The target is an Fe-S oxidoreductase from Bacilli, possibly just one domain of it. The site is a surface of strands and loops, with a helix at one edge. An 88-residue minibinder lay across it, using its second and third helices.

Target sequence: MHVEIHEGVKDWIRSKGNQLTVQLLEVKGCCAPDIQELVVLPRKPKNVQNYREFTIDDLFVYVQTPIAMKEKLVLQLKGFGIFKTVIARVQ

Starting binder: MFEERFKKNFDEVIEEIIKLGIEKYKKVFPNDPEAIKAAKNFLKRVLNKLFGDVDEDDEELFKEIAIQAFRLAIRYIEKEIEEKKKNQ

Predicted starting complex, target first:
Amino acid sequence: MHVEIHEGVKDWIRSKGNQLTVQLLEVKGCCAPDIQELVVLPRKPKNVQNYREFTIDDLFVYVQTPIAMKEKLVLQLKGFGIFKTVIARVQ
Amino acid sequence: MFEERFKKNFDEVIEEIIKLGIEKYKKVFPNDPEAIKAAKNFLKRVLNKLFGDVDEDDEELFKEIAIQAFRLAIRYIEKEIEEKKKNQ
């Protein structure tokens, strides 16, 4: 897997502790699973065995194993003000 | 202390994010009290799943989890609106 990091993302990760987790979140809605979305958090995952570790400069990016099977991961800043955060997409 | 700080900050951050989101994202929040209630409940479930792995008092991680949960709540509302249009 190739990790493409857009402008400002590295500095964002550094400001949060040099650790990033990319995981698939599945949340059951009312009756059935309705949401499957990629979530990016500035942390080391608790169960690291379920993740692939990528070292980029001084940063550690942990990608959940099924997601790491994709060809490309894109990390970019999205949003504004206090809602600005990093969004993950797979290609 | 962690649990006490977590619960206090959790409710405050959620309330603030919802207030700001309603102001700036009125077009994505329906004028429907039931839809807003469903989004709040979804947000609480998302936060419970994400905070289940938190080992310590990390206010910055807590804030980022809340931002992600807010983003996902907006996506949930959008998907519910789309599903209603397809079924009607």

All structures and binding changes here were computed by a prediction model, and none was measured. Each variant was built on, and compared with, the best binder so far, which I'll call the working design. Mutated residues always belong to the binder.

The first variant combined Phe42 to Trp, Lys49 to Phe and Glu80 to Gln. Phe42 had rested on target Val27 and Ile35, Lys49 had touched Leu25 and hydrogen-bonded to the Glu26 backbone, and Glu80 had no stable partner. The variant was predicted to bind about as avidly as the working design, and was not kept. Trp42 covered the same hydrophobic pair, while Phe49 kept Leu25 but lost the hydrogen bond.

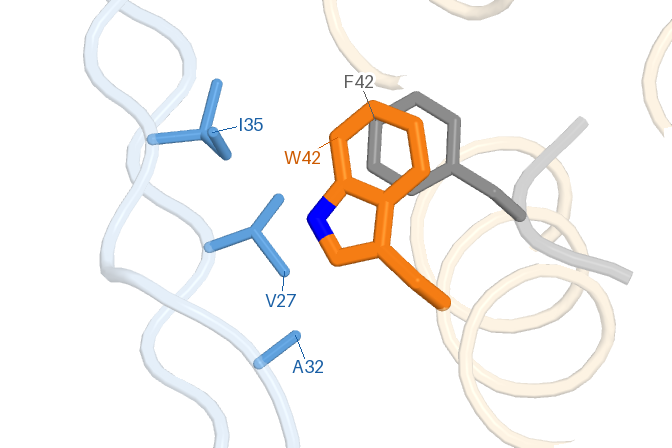
Phe42 to Trp near target Val27, Ala32 and Ile35, with the old side chain gray, the new one orange and target residues blue. Here and below, any dashes link polar atoms that lie close in one sampled model; the text counts only contacts that most of the models share.

Next came Lys49 to Tyr, Leu50 to Glu and Glu64 to Arg. Lys49 had lain on target Leu25, Leu50 on Val39, and Glu64 against Trp12 and Pro42, with a salt bridge to Lys16 and a hydrogen bond to Thr85. With these introduced, predicted binding weakened sharply, leaving no reliable pose. Both a charge against valine and an arginine facing lysine were plausible culprits.

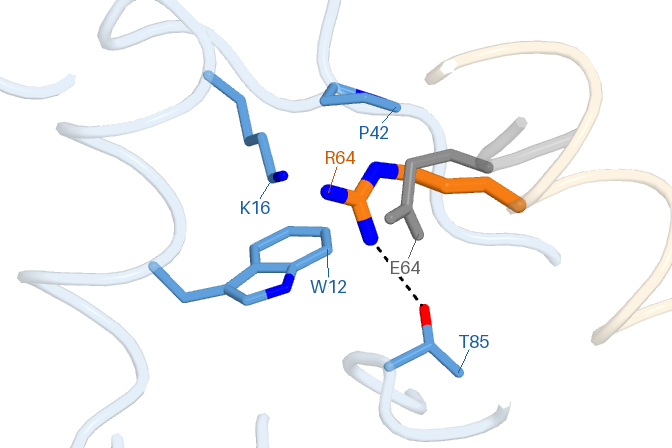
Glu64 to Arg near target Trp12, Lys16, Pro42 and Thr85.

Asp53 to Ser changed a residue that had leaned on target Lys46. With this mutation, the modelled association improved, and it entered the working design. Ser53 hydrogen-bonded to target Gln23 and paired backbone to backbone with Lys46, while binder Leu50 and Val54 reached target Leu41. The small hydroxyl side chain probably let this end of helix 2 settle closer.

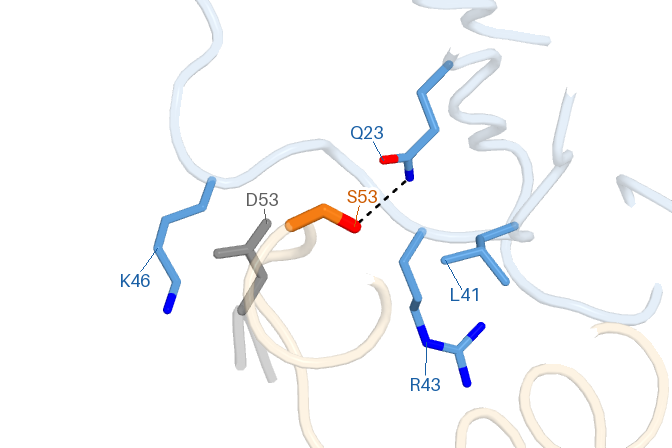
Asp53 to Ser near target Gln23, Leu41, Arg43 and Lys46.

Tyr76 to Phe removed the hydroxyl from a ring that had only grazed target Ile35. What this did, basically, was reduce predicted binding a great deal. Phe76 contacted target Leu25, Ile35 and Glu37, but binder Arg45, Val46 and Leu50 each lost a partner. The ring's new seat may have disturbed helix 2, though the contacts hardly explained so large a drop.

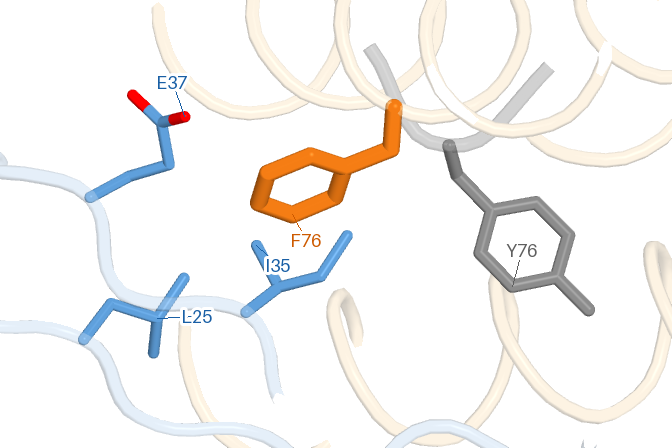
Tyr76 to Phe near target Leu25, Ile35 and Glu37.

Another variant made Gly52 to Glu, Ser53 to Asp, Arg75 to Lys and Glu83 to Ile. On the target, Gly52 had brushed Lys46, Ser53 had bonded to Gln23 and Lys46, Arg75 had paired with Glu37, and Glu83 had touched Pro33. The prediction was that it might well bind less tightly than the working design. Lys75 and Ile83 kept their partners and Glu52 found none. Asp53 gave up the serine's bonds for one to target Arg43, making that reversal the likeliest cause.

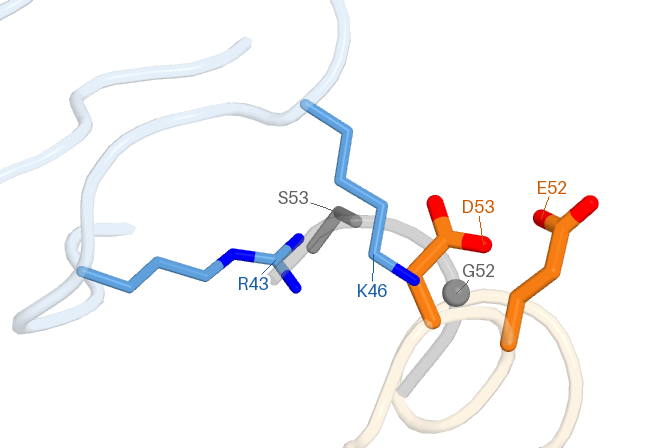
Ser53 to Asp and Gly52 to Glu near target Arg43 and Lys46, with the old binder laid onto the new pose.

Leu50 to Phe, Glu60 to His, Ile67 to Asn and Gln68 to Leu went in together. The old residues had met target Val39 and Leu41, Lys16, Phe83 and Thr85, and Val39 and Thr85, respectively. Computed scoring placed the variant far below the working design, without a trustworthy pose. Crowding at position 50, a lost salt bridge or mismatched polarity could each have contributed.

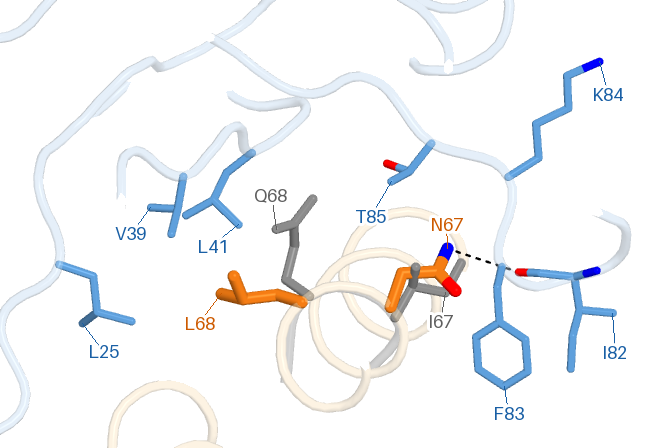
Ile67 to Asn and Gln68 to Leu near target Val39, Phe83 and Thr85.

Then came Glu56 to Asp, Gln68 to Val and Leu72 to Tyr. Glu56 had paired with target Arg43, Gln68 had touched Val39 and hydrogen-bonded to Thr85, and Leu72 had rested on Glu37. This variant was predicted to bind much less avidly. Asp56 kept its salt bridge, Val68 lost the hydrogen bond, and Tyr72 spread over target Leu25, Glu37 and Val39. Binder Arg71 lost its bond to the target Leu38 backbone, suggesting that helix 3 sat less well.

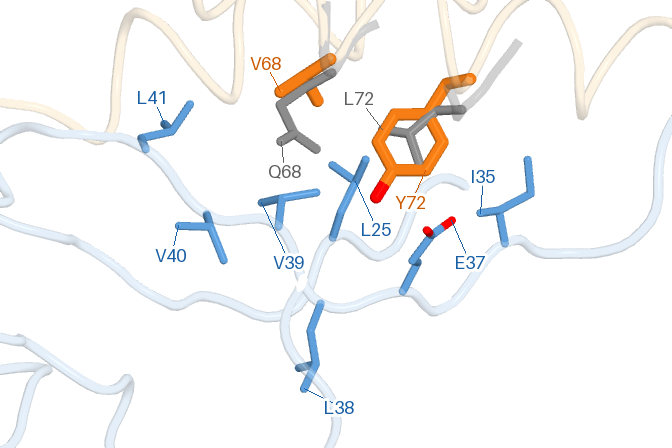
Leu72 to Tyr and Gln68 to Val near target Leu25, Glu37 and Val39.

Phe42 to Ile, Leu61 to Ile and Glu64 to Gln altered contacts with target Val27 and Ile35, Arg43, and Trp12, Lys16 and Pro42, respectively. Once they were introduced, expected binding fell steeply. Ile61 added target Pro42, but Ile42 scarcely reached Ile35, and neutral Gln64 traded the Lys16 salt bridge for a hydrogen bond to Thr85. Losing the ring, the charge or both probably mattered.

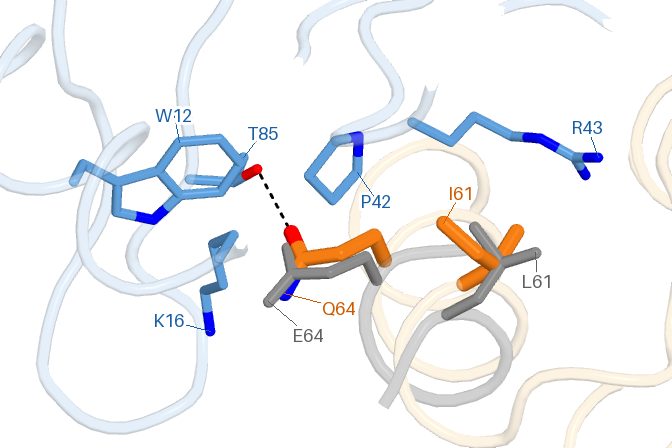
Glu64 to Gln and Leu61 to Ile near target Trp12, Lys16, Pro42 and Arg43.

Val46 to Ile enlarged a side chain resting on target Leu25. With it, the modelled association seemed to deteriorate. Ile46 still touched Leu25, and binder Lys79 lost target Pro33. There may have been no room for an extra carbon, but the contacts gave no clear reason.

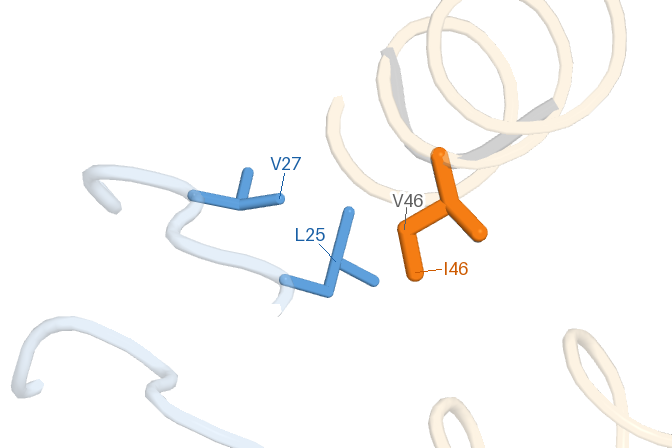
Val46 to Ile near target Leu25 and Val27.

The next set was Ser53 to Pro, Asp55 to Lys, Phe70 to Met and Glu83 to Asp. Ser53 had bonded to target Gln23 and Lys46, Asp55 to the Lys44 backbone, and Phe70 and Glu83 had touched Phe83 and Pro33, respectively. Their net effect was to cut predicted binding severely. Met70 kept its partner, Asp83 had none, and Pro53 and Lys55 only skimmed target Lys46. Proline lacks both a hydroxyl and a backbone NH, and lysine probably suited this positively charged loop poorly.

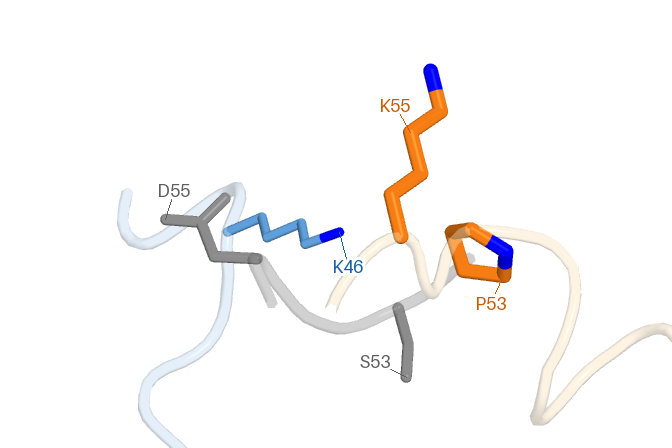
Ser53 to Pro and Asp55 to Lys near target Lys46, with the old binder laid onto the new pose.

Glu64 to Asp shortened the acid that had touched target Trp12 and Pro42 and paired with Lys16. Taken alone, it was predicted to bind about as tightly as the working design, which stayed unchanged. Asp64 lost Trp12 but kept the salt bridge, so charge apparently mattered more than length.

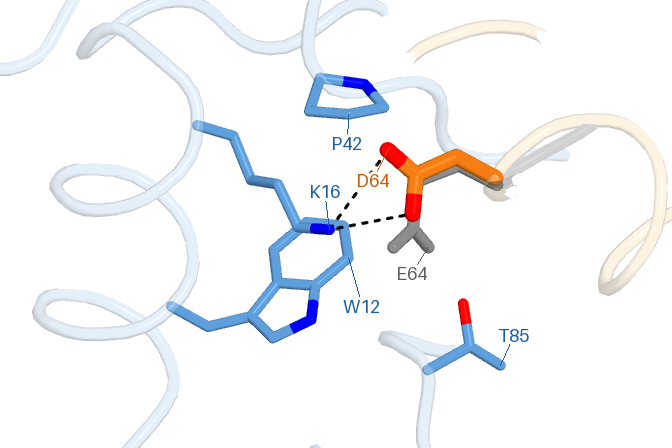
Glu64 to Asp near target Trp12, Lys16, Pro42 and Thr85.

Val54 to Met, Gln68 to Glu and Tyr76 to Phe followed. Val54 had touched target Leu41 and Arg43, Gln68 had met Val39 and Thr85, and Tyr76 had grazed Ile35. The model placed this variant above the working design, and all three were carried forward. Met54 added target Thr21 and Pro45, Glu68 kept Val39 without the Thr85 hydrogen bond, and Phe76 now sat on Ala32 and Ile35. Methionine's longer reach was a plausible benefit, though never isolated. Phe76 had fared badly alone, so its effect apparently depended on context.

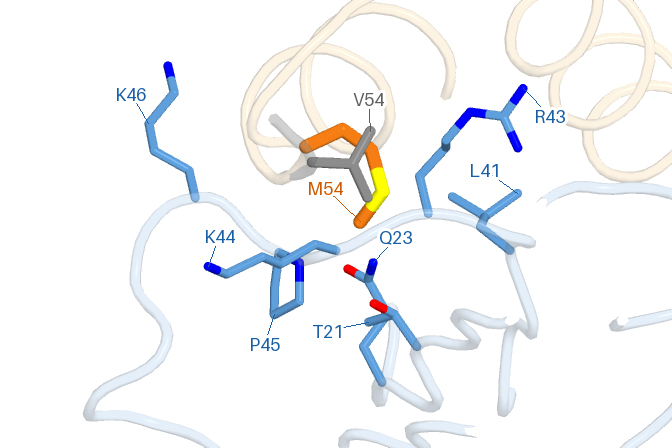
Val54 to Met near target Thr21, Leu41, Arg43 and Pro45.

Ala73 to Leu changed a helix 3 position with no lasting target contact. The variant was predicted to bind about as well as the working design, and was set aside. Leu73 did not engage the target either.

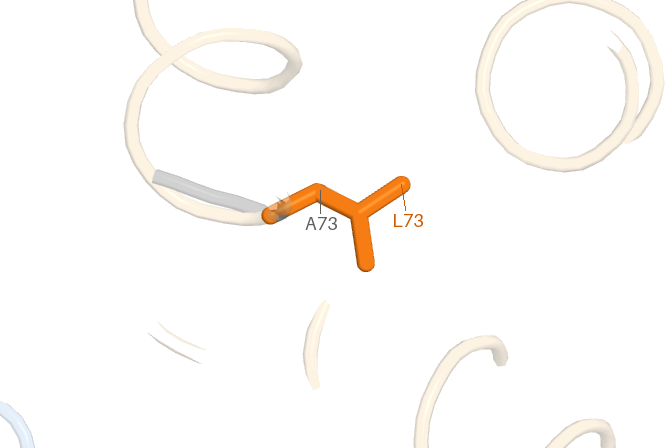
Ala73 to Leu, with no target residue close enough to draw.

In Ile67 to Lys, Ile77 to Val and Glu80 to Met, the first residue had rested on target Phe83 and Thr85, the second had no regular contact, and the third had brushed Pro33. With these introduced, predicted binding stayed about the same, and none was kept. Lys67 retained target Phe83 and bonded to the Lys84 backbone, perhaps offsetting the loss of Thr85. Met80 settled on Pro33, and Val77 stayed clear.

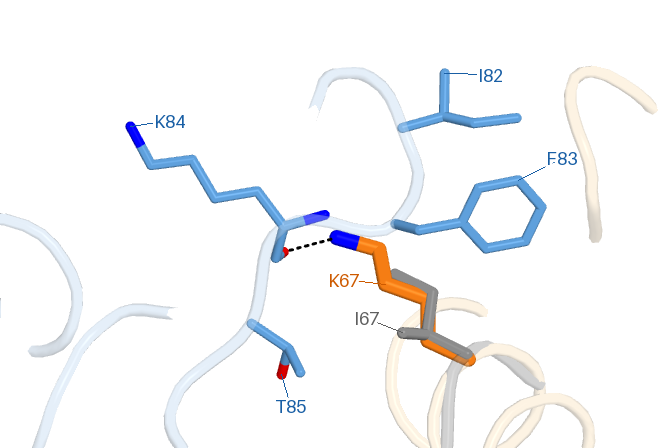
Ile67 to Lys near target Ile82, Phe83, Lys84 and Thr85.

Phe42 to Leu, Arg45 to Gln and Leu50 to Ile all fell in helix 2, at contacts with target Val27 and Ile35, Val27 and Lys28, and Val39 and Leu41, respectively. The modelled association deteriorated badly, and the pose shifted. Gln45 kept a hydrogen bond to the target Lys28 backbone, but Leu42 lost Ile35 and Ile50 lost Val39. Hydrophobic character alone apparently could not replace the original shapes.

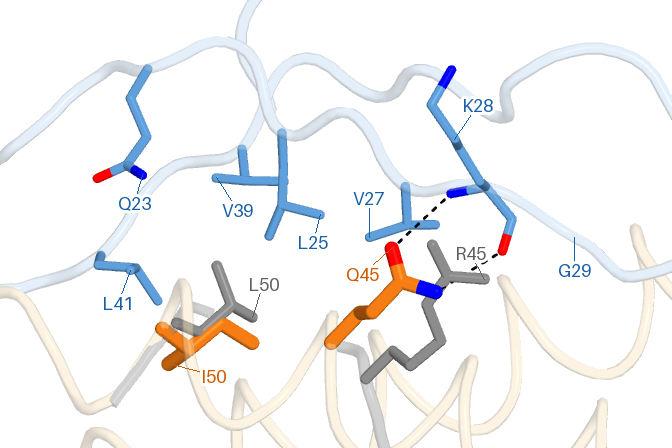
Arg45 to Gln and Leu50 to Ile near target Val27, Lys28, Val39 and Leu41.

Another variant carried Phe42 to Val, Arg45 to Met, Gly52 to Ile and Leu72 to Ala. The old residues had met target Val27 and Ile35, Val27 and Lys28, Lys46 (faintly), and Leu25 and Glu37, respectively. What the set did was greatly reduce predicted binding, and no dependable pose emerged. Shrinking positions 42 and 72 may have left the hydrophobic surface underfilled.

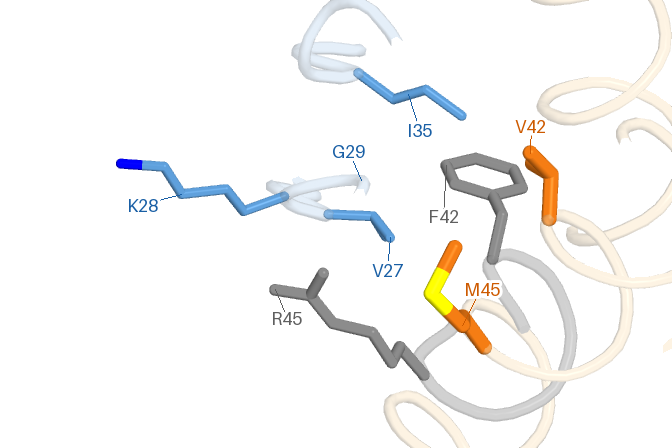
Arg45 to Met and Phe42 to Val near target Val27, Lys28 and Ile35.

Phe42 to Tyr, Glu60 to Asp, Leu61 to Tyr and Phe70 to Asn changed the partners of target Val27 and Ile35, Lys16, Arg43 and Phe83, respectively. This variant was expected to bind far less tightly. Both tyrosines kept the old contacts, but Asp60 lost the Lys16 salt bridge and Asn70 left target Phe83. Those losses seemed the likelier causes.

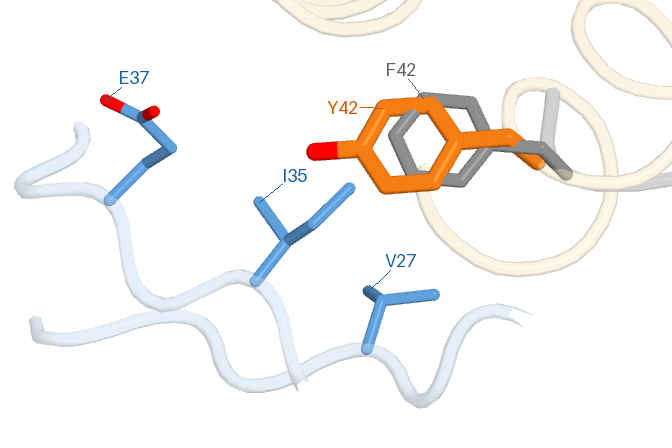
Phe42 to Tyr near target Val27, Ile35 and Glu37.

Leu50 to Met, Asp55 to Gln and Arg75 to Tyr came next. Leu50 had covered target Val39 and Leu41, Asp55 had met Lys44 and Lys46, and Arg75 had paired with Glu37. The prediction put it far below the working design, with no credible pose. Removing charges that complemented the target could have been responsible, as could reshaping position 50.

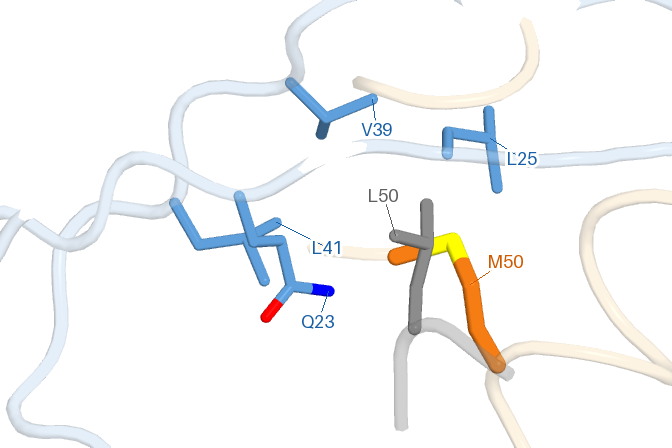
Leu50 to Met near target Gln23, Leu25, Val39 and Leu41.

Gly52 to Leu, Arg75 to Lys, Glu80 to Met and Glu83 to Gln were then combined. Gly52 had brushed target Lys46, Arg75 had paired with Glu37, Glu80 had grazed Pro33, and Glu83 had no consistent contact. The variant was predicted to bind more avidly and became the working design. Leu52 still only brushed Lys46, Lys75 kept the salt bridge, and Met80 and Gln83 both rested on Pro33. Uncharged side chains may have suited that proline, although Met80 had brought no gain in an earlier combination.

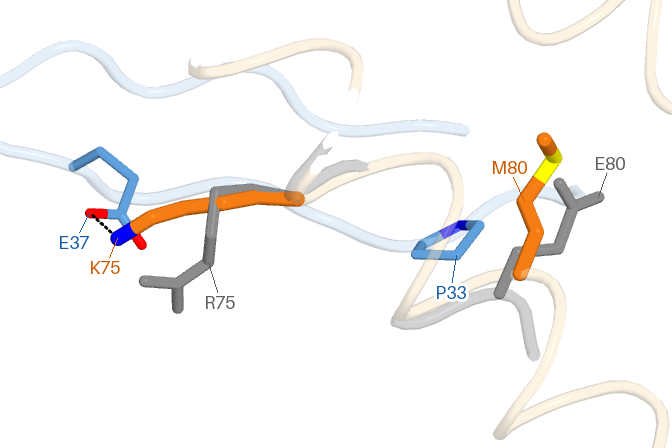
Arg75 to Lys and Glu80 to Met near target Pro33 and Glu37.

That design was the best overall, with a confidently modelled interface and predicted binding far better than the start. It carried Gly52 to Leu, Asp53 to Ser, Val54 to Met, Gln68 to Glu, Arg75 to Lys, Tyr76 to Phe, Glu80 to Met and Glu83 to Gln.

Final binder: MFEERFKKNFDEVIEEIIKLGIEKYKKVFPNDPEAIKAAKNFLKRVLNKLFLSMDEDDEELFKEIAIEAFRLAIKFIEKMIEQKKKNQ

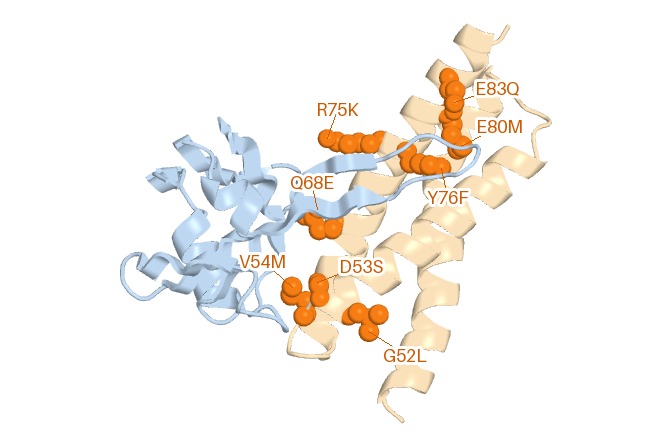
The final complex, with the target pale blue, the binder pale orange and side chains differing from the start as orange spheres.

Overall, the predictions favored closely fitted hydrophobic side chains along helix 2: an aromatic ring at binder position 42 over target Val27 and Ile35, valine at 46 on Leu25, and leucine at 50 on Val39 and Leu41. Beside the target's Leu41 to Lys46 stretch, they favored serine at 53, the only gain isolated to one mutation, and methionine at 54 as part of a combination.

On helix 3, they favored acids at 60 and 64 facing target Lys16, a polar residue at 68, leucine at 72, a ring at 70 against target Phe83, a positive charge at 75 for Glu37, and uncharged residues at 80 and 83 over Pro33.

The changes to avoid, judging mostly from combinations, were shrinking position 42, replacing Leu50 or Ser53, and removing or reversing the charges that complemented the target. Even conservative mutations, namely Val46 to Ile and Tyr76 to Phe on its own, lowered predicted binding.